The starting design was an 83-residue minibinder directed at a DUF2914 domain-containing protein from Gallaecimonas.

Target: MGLALPALAQDLQLARSLLCRDVVQREPAGIIEAEQLPAGVDKLVLFTEIKDGSGQKVHHRWYHNGELQADVALRIGADRWRTWSEKKVSPGQWRLEVLNDGGDLLYQRTLTLGPVESPSP

Starting binder: MNSAYLEVTLRNIKTGKEVTVKVPVASSFYNDDDDFLEPMIQVEDENGKDYNFLVTYYSKSGEFYVSLVNEKDIIVKSAKLKR

Here is the predicted structure of the unmutated complex.
Amino acid sequence: MGLALPALAQDLQLARSLLCRDVVQREPAGIIEAEQLPAGVDKLVLFTEIKDGSGQKVHHRWYHNGELQADVALRIGADRWRTWSEKKVSPGQWRLEVLNDGGDLLYQRTLTLGPVESPSP
Amino acid sequence: MNSAYLEVTLRNIKTGKEVTVKVPVASSFYNDDDDFLEPMIQVEDENGKDYNFLVTYYSKSGEFYVSLVNEKDIIVKSAKLKR
Repeated sequence: MGLALPALAQDLQLARSLLCRDVVQREPAGIIEAEQLPAGVDKLVLFTEIKDGSGQKVHHRWYHNGELQADVALRIGADRWRTWSEKKVSPGQWRLEVLNDGGDLLYQRTLTLGPVESPSP
Repeated sequence: MNSAYLEVTLRNIKTGKEVTVKVPVASSFYNDDDDFLEPMIQVEDENGKDYNFLVTYYSKSGEFYVSLVNEKDIIVKSAKLKR
């Protein structure tokens, strides 16, 4: 037990976290609110706007059918910051996560792209 | 300016094989008051292999940097801005 009180870290705030088809002039375009998408969608963007996180990082994780596809740390350069990750996607279940530098989950989204062939026992 | 890309040469350090990919950066050239822009952008090479790039643009210098995300045996050998 230390004598120093734990500092209350200024946690970043996730002001926006959303999926979209593209980013134009640093804003999302083609915002996706559905949890089921047709198979013709071949790219997705995980767009995040962060407040009060300057000097920290935000993490984007992409899973396809339970398998990690990307885990990227994105720097935050100001008190109001927009950043994103974009990936080619294929049919199946996608899970997207946004985490702070401490590993706390800030946002999770699951969606299904096109028909998914499941193995049968 | 809107058709700009980085011509990025990658080298597999185990096999010595090289591949060149184009990373689009046109949206990264829009004026912005922020000191930098650093998205992750995935591109595919001619053989269908996907590469996740962390693409950094510094507004004051106008310079781009790239690095690979989640690749152990592949390094960025060069990156050249093309307009």

The structures and changes in binding described here were all computed, and none was measured.

The binder's third strand lay along a target strand, with M40 and Q42 pairing backbone to backbone across target W84 and E86. At one end, binder F36 and the acids D32, D34 and E38 met a patch formed by target R26, R75, W81 and R82. At the other, binder E44 reached target K88. Each variant was made from the best design so far, called the template, and compared with it. All mutations were in the binder.

The first mutation, E38M, replaced a glutamate that lay against target R75 and formed a salt bridge with it. The predicted effect was strongly negative, and the model found no reliable placement for the binder. Methionine is long but uncharged, so the charge pairing probably mattered.

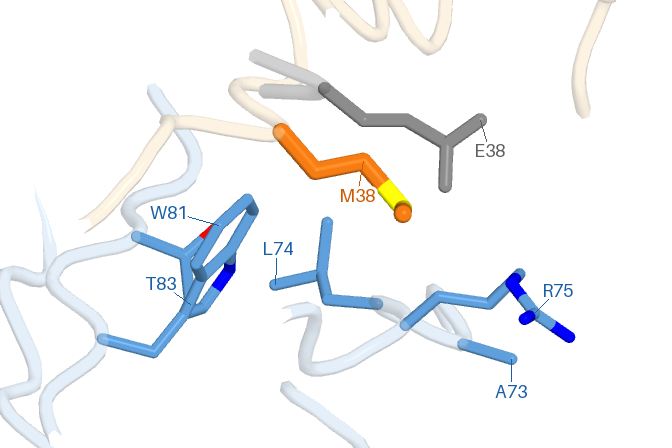
E38M near target R75, W81 and T83, with the old side chain gray, the new one orange and target residues blue. Only one of the repeated predictions is pictured each time, with dashes for its possible hydrogen bonds; the text counts only contacts that most of the models share.

P39A and I41R changed two strand residues that rested on target W84 and E86, respectively. Predicted affinity was higher, and this variant became the template. A39 kept the tryptophan contact, R41 added a salt bridge to E86, and binder D50 now paired with target K88. Removing proline, which lacks a backbone NH, may have regularized the strand, though the two mutations shared the credit.

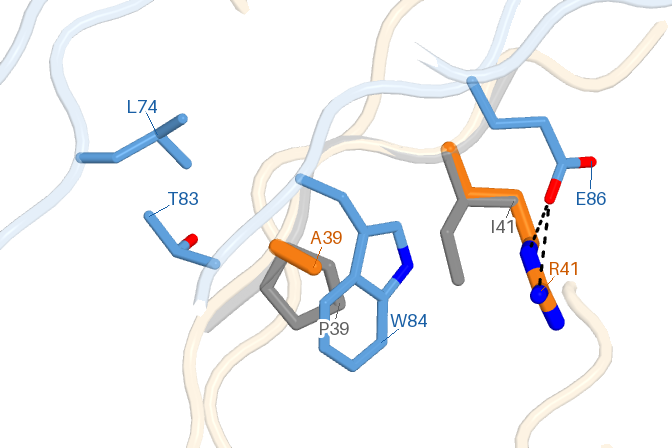
P39A and I41R with target T83, W84 and E86.

L37D altered a strand leucine that touched target R26 and W84, while R41H replaced the arginine paired with target E86. The variant scored far below the template. D37 formed a salt bridge with R26 but left W84, and H41 hydrogen-bonded to E86. Aspartate may have been too short to cover the tryptophan, although the histidine could also have contributed.

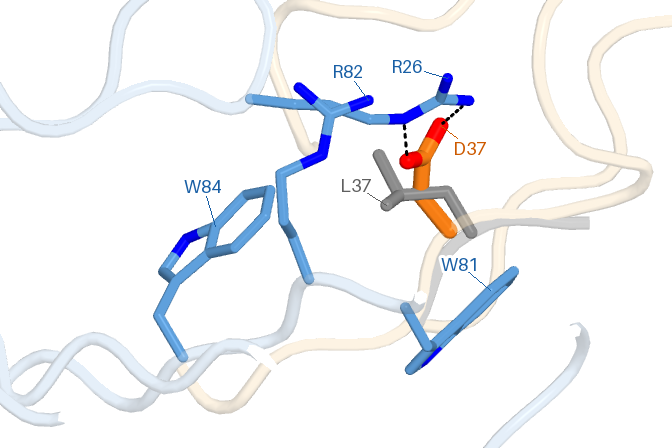
L37D among target R26, R82 and W84.

F36V and M40R came next. The phenylalanine had lain across target R75, G77 and W81, and the methionine against target A70, V72, S85 and K87. By the model, this variant was much less likely to bind, and it had no dependable pose. Either shrinking the aromatic residue or placing a positive charge in a partly nonpolar site could have been responsible.

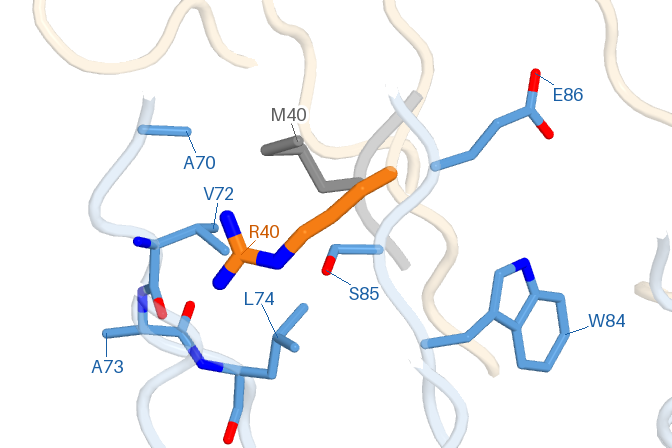
M40R near target A70, V72 and S85, with the variant laid onto the earlier design's pose.

F36E put an acid in place of the same ring, and A39S added a hydroxyl beside target W84. The predicted effect was negative. E36 formed a salt bridge with target R75 and still touched W81, but lost G77, while S39 stayed on W84. The new charge pair may have been poor compensation for a broad aromatic surface.

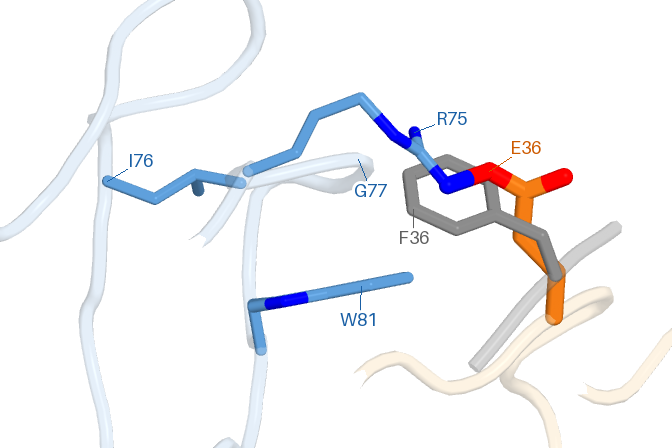
F36E beside target R75, G77 and W81.

M40Y changed only the methionine that spanned target A70, V72, S85 and K87. Predicted affinity was much lower. Tyrosine preserved the backbone pairing but gave up A70 and K87, and binder Y58, V69 and N70 lost contacts as well. The rigid ring probably fitted badly where a flexible chain had adapted.

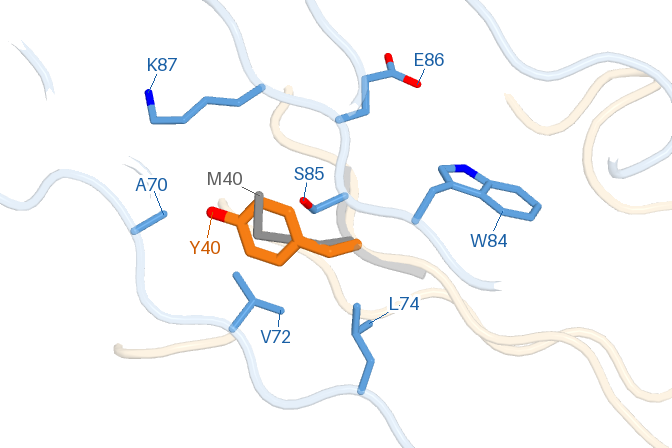
M40Y with target A70, V72, S85 and K87.

N31D charged a loop residue lying against target R26, and R41I restored the original isoleucine opposite target E86. This pair scored below the template. D31 touched R26 without forming a salt bridge, and I41 touched E86 but could not pair with its charge. The cost could have come from either mutation.

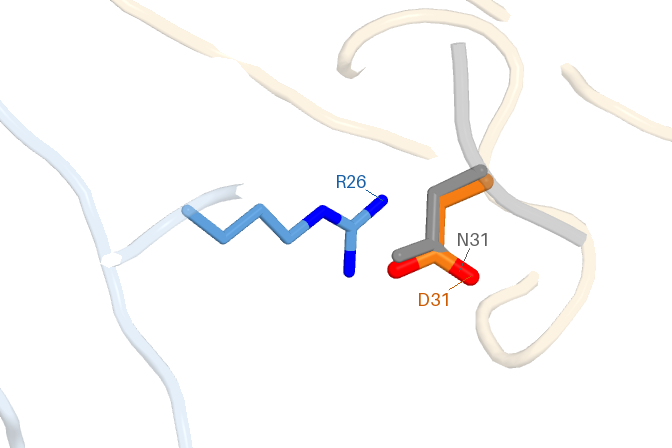
N31D next to target R26.

F29D replaced a loop residue that only grazed target R26, and Q42R a strand residue hydrogen-bonded to target E86, K87 and K88. Predicted affinity was essentially unchanged. D29 made no lasting contact, whereas R42 lay along all three residues and kept a backbone hydrogen bond to E86. Binder D50 switched from K88 to K87, and such rearrangements may have balanced out.

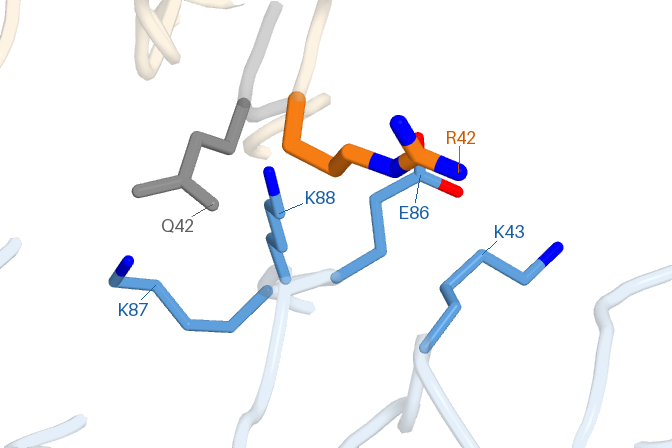
Q42R alongside target E86, K87 and K88.

F36M removed the ring from target R75, G77 and W81, and Y58R replaced a fourth-strand tyrosine hydrogen-bonded to R75. The model rated the variant less likely to bind. M36 retained only W81, and R58 had no stable partner. Both mutations withdrew contacts from R75, which plausibly explained the decline.

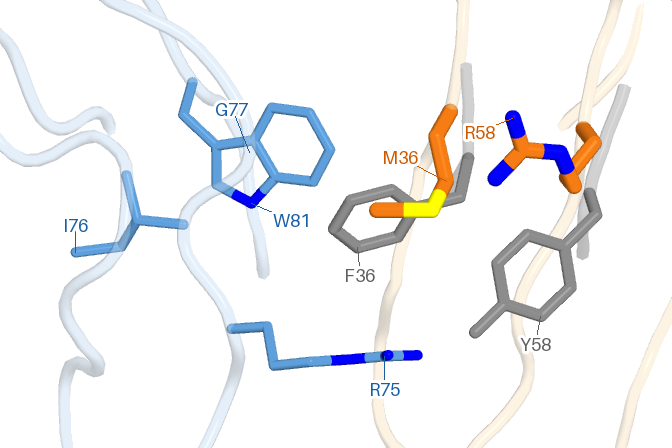
F36M and Y58R around target R75, G77 and W81.

R41M tested the arginine paired with target E86 on its own. The variant scored about level with the template, which was retained. Methionine hardly reached E86, so that salt bridge appeared dispensable. This hinted that P39A had supplied much of the earlier gain, although it was never tried alone.

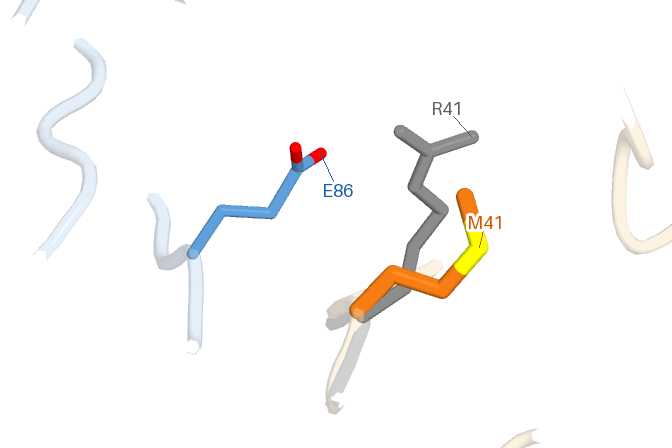
R41M opposite target E86.

F36L and E38L placed leucines at two positions that both lay against target R75, one through its ring and the other through a salt bridge. The predicted effect was large and negative. L36 touched only target W81, while L38 packed against target L74 and R75 without any charge pairing. As with E38M, a nonpolar chain seemed unable to stand in for the glutamate, though losing the ring may have added to the cost.

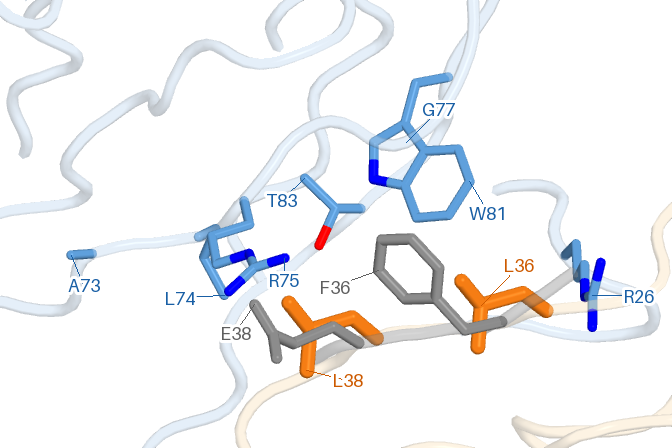
E38L and F36L with target L74, R75 and W81.

D50W exchanged the fourth-strand aspartate paired with target K88 for a large aromatic residue. The score fell far below the template's. Tryptophan leaned on K88, but binder E44 lost its own salt bridge to that lysine, and binder Q42 lost its backbone pairing with target E86. Added bulk and lost charge probably unsettled this end of the interface.

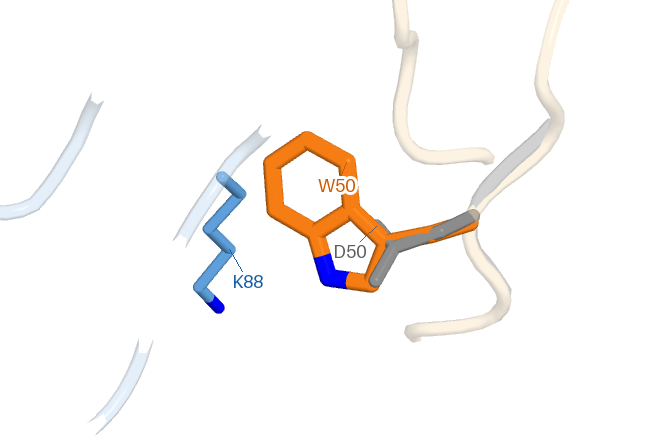
D50W beside target K88.

N52G removed a fourth-strand side chain that merely brushed target Q69, A70 and K87. Predicted affinity was far lower. Glycine made no lasting contact, binder M40 lost A70 and K87, and Q42 again lost its backbone pairing. The asparagine's light contacts could hardly explain so much, but glycine favors strands poorly and may have loosened the binder's sheet.

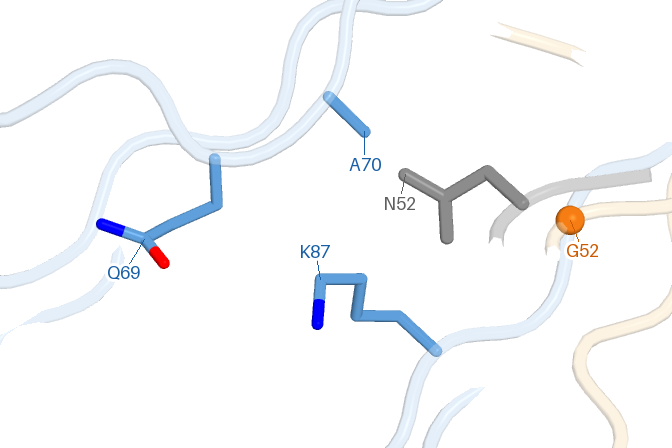
N52G near target Q69, A70 and K87.

D34I replaced a loop acid that paired with target R26 and touched W81, while L54M changed a strand residue at the fringe of target V72, A73 and L74. The predicted effect was negative. I34 kept W81 but lost the salt bridge, and M54 settled against L74. The missing charge was a plausible cause, although binder V69 and N70 also lost contacts.

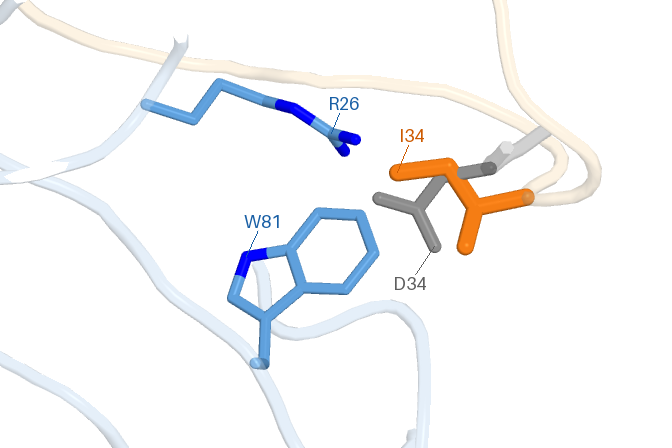
D34I with target R26 and W81.

N52D altered the asparagine near target Q69, A70 and K87, and F53L its neighbor, which had no regular target contact. The variant scored above the template and took its place. D52 formed a salt bridge with K87, while L53 stayed out of the interface. The acid was the likelier contributor, but an effect of leucine on the binder's fold could not be excluded.

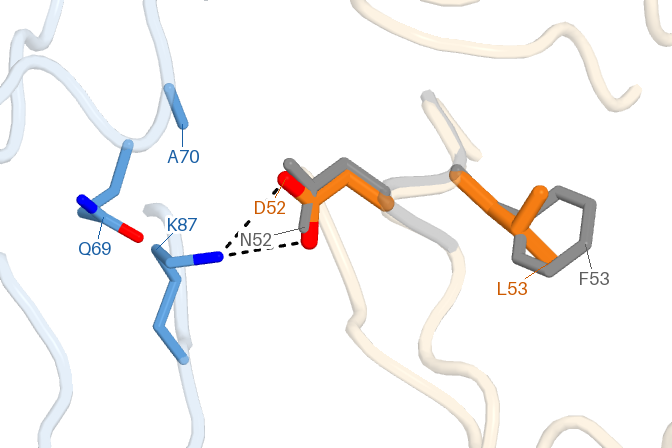
N52D and F53L with target Q69, A70 and K87.

T56D changed a strand residue that skimmed target R75, and N70K a loop residue in faint contact with target A70 and D71. By the model, binding became less likely. D56 gained a salt bridge to R75, and K70 found no lasting partner. These contacts did not explain the loss, though an acid at 56 may have added little when binder E38 already served that arginine.

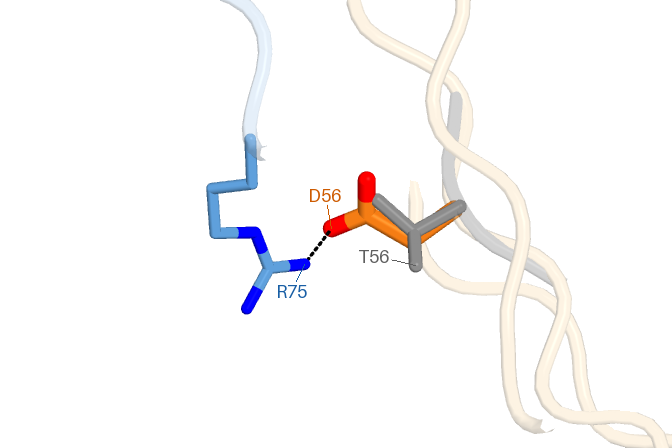
T56D beside target R75.

L37Q returned to the leucine lying against target R26 and W84. Predicted affinity was much higher, and the variant became the template. Glutamine kept the W84 contact while hydrogen-bonding to R26 and to the backbone of target R82. It apparently had the length to cover the tryptophan, which aspartate had not, and a polar tip that leucine lacked.

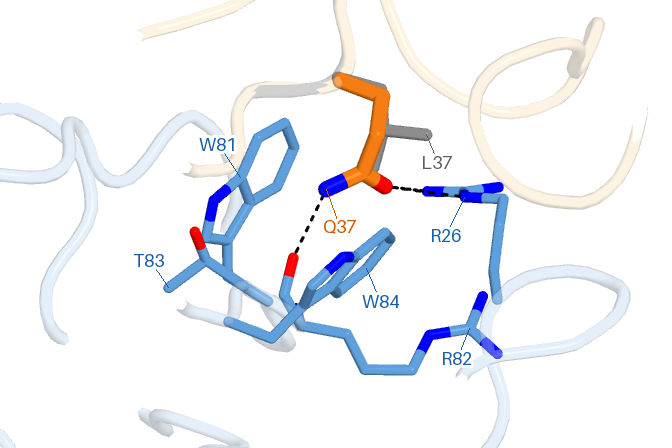
L37Q among target R26, R82 and W84.

M40V shortened the residue that now lay against target V72, S85 and K87. It scored below the template. Valine maintained the backbone pairing and touched V72 and S85, but no longer reached K87. Together with M40Y, this suggested that the site needed both length and flexibility.

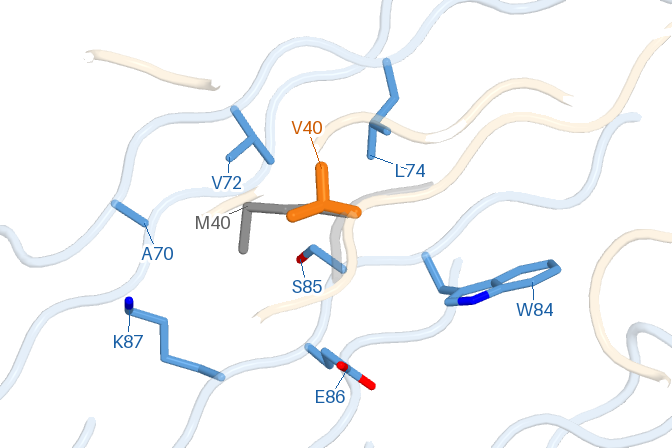
M40V with target V72, S85 and K87.

The best design overall therefore carried P39A, I41R, N52D, F53L and L37Q. It scored far above the starting design, and its interface was predicted with confidence.

Final binder: MNSAYLEVTLRNIKTGKEVTVKVPVASSFYNDDDDFQEAMRQVEDENGKDYDLLVTYYSKSGEFYVSLVNEKDIIVKSAKLKR

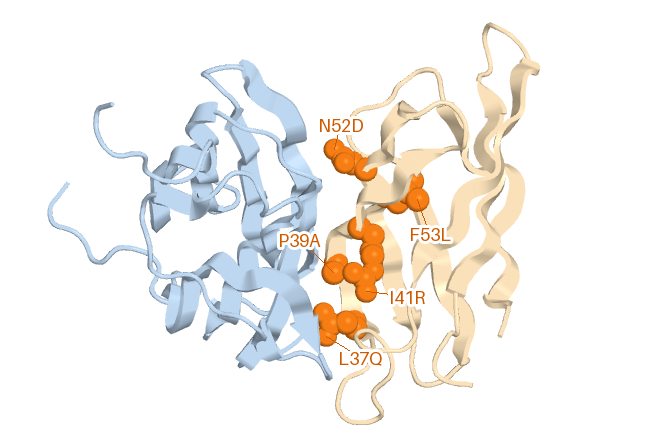
The whole final complex, with the target pale blue, the binder pale orange and side chains that differ from the start shown as orange spheres.

For this target, the predictions favored a binder strand running along target W84 and E86, with closely matched side chains. Single mutations gave the clearest evidence, favoring glutamine at binder position 37 for target R26, R82 and W84, glutamate at 38 for target R75, and a long, flexible, nonpolar methionine at 40 for target V72, S85 and K87. Aspartate at 50 suited target K88. Paired mutations gave more tentative support to phenylalanine at 36, alanine at 39, tyrosine at 58, and aspartates at 34 and 52 facing target R26 and K87. Position 41 accepted either arginine or methionine, and 42 appeared tolerant of arginine.

The predictions disfavored nonpolar replacements for the acids at 38 and 50, a ring or a short branched chain at 40, and glycine at 52. Although the target's surface was rich in arginine and lysine, variants that gained salt bridges at 36, 37 or 56 still scored lower. The favored design matched charge while preserving its packing and strand pairing.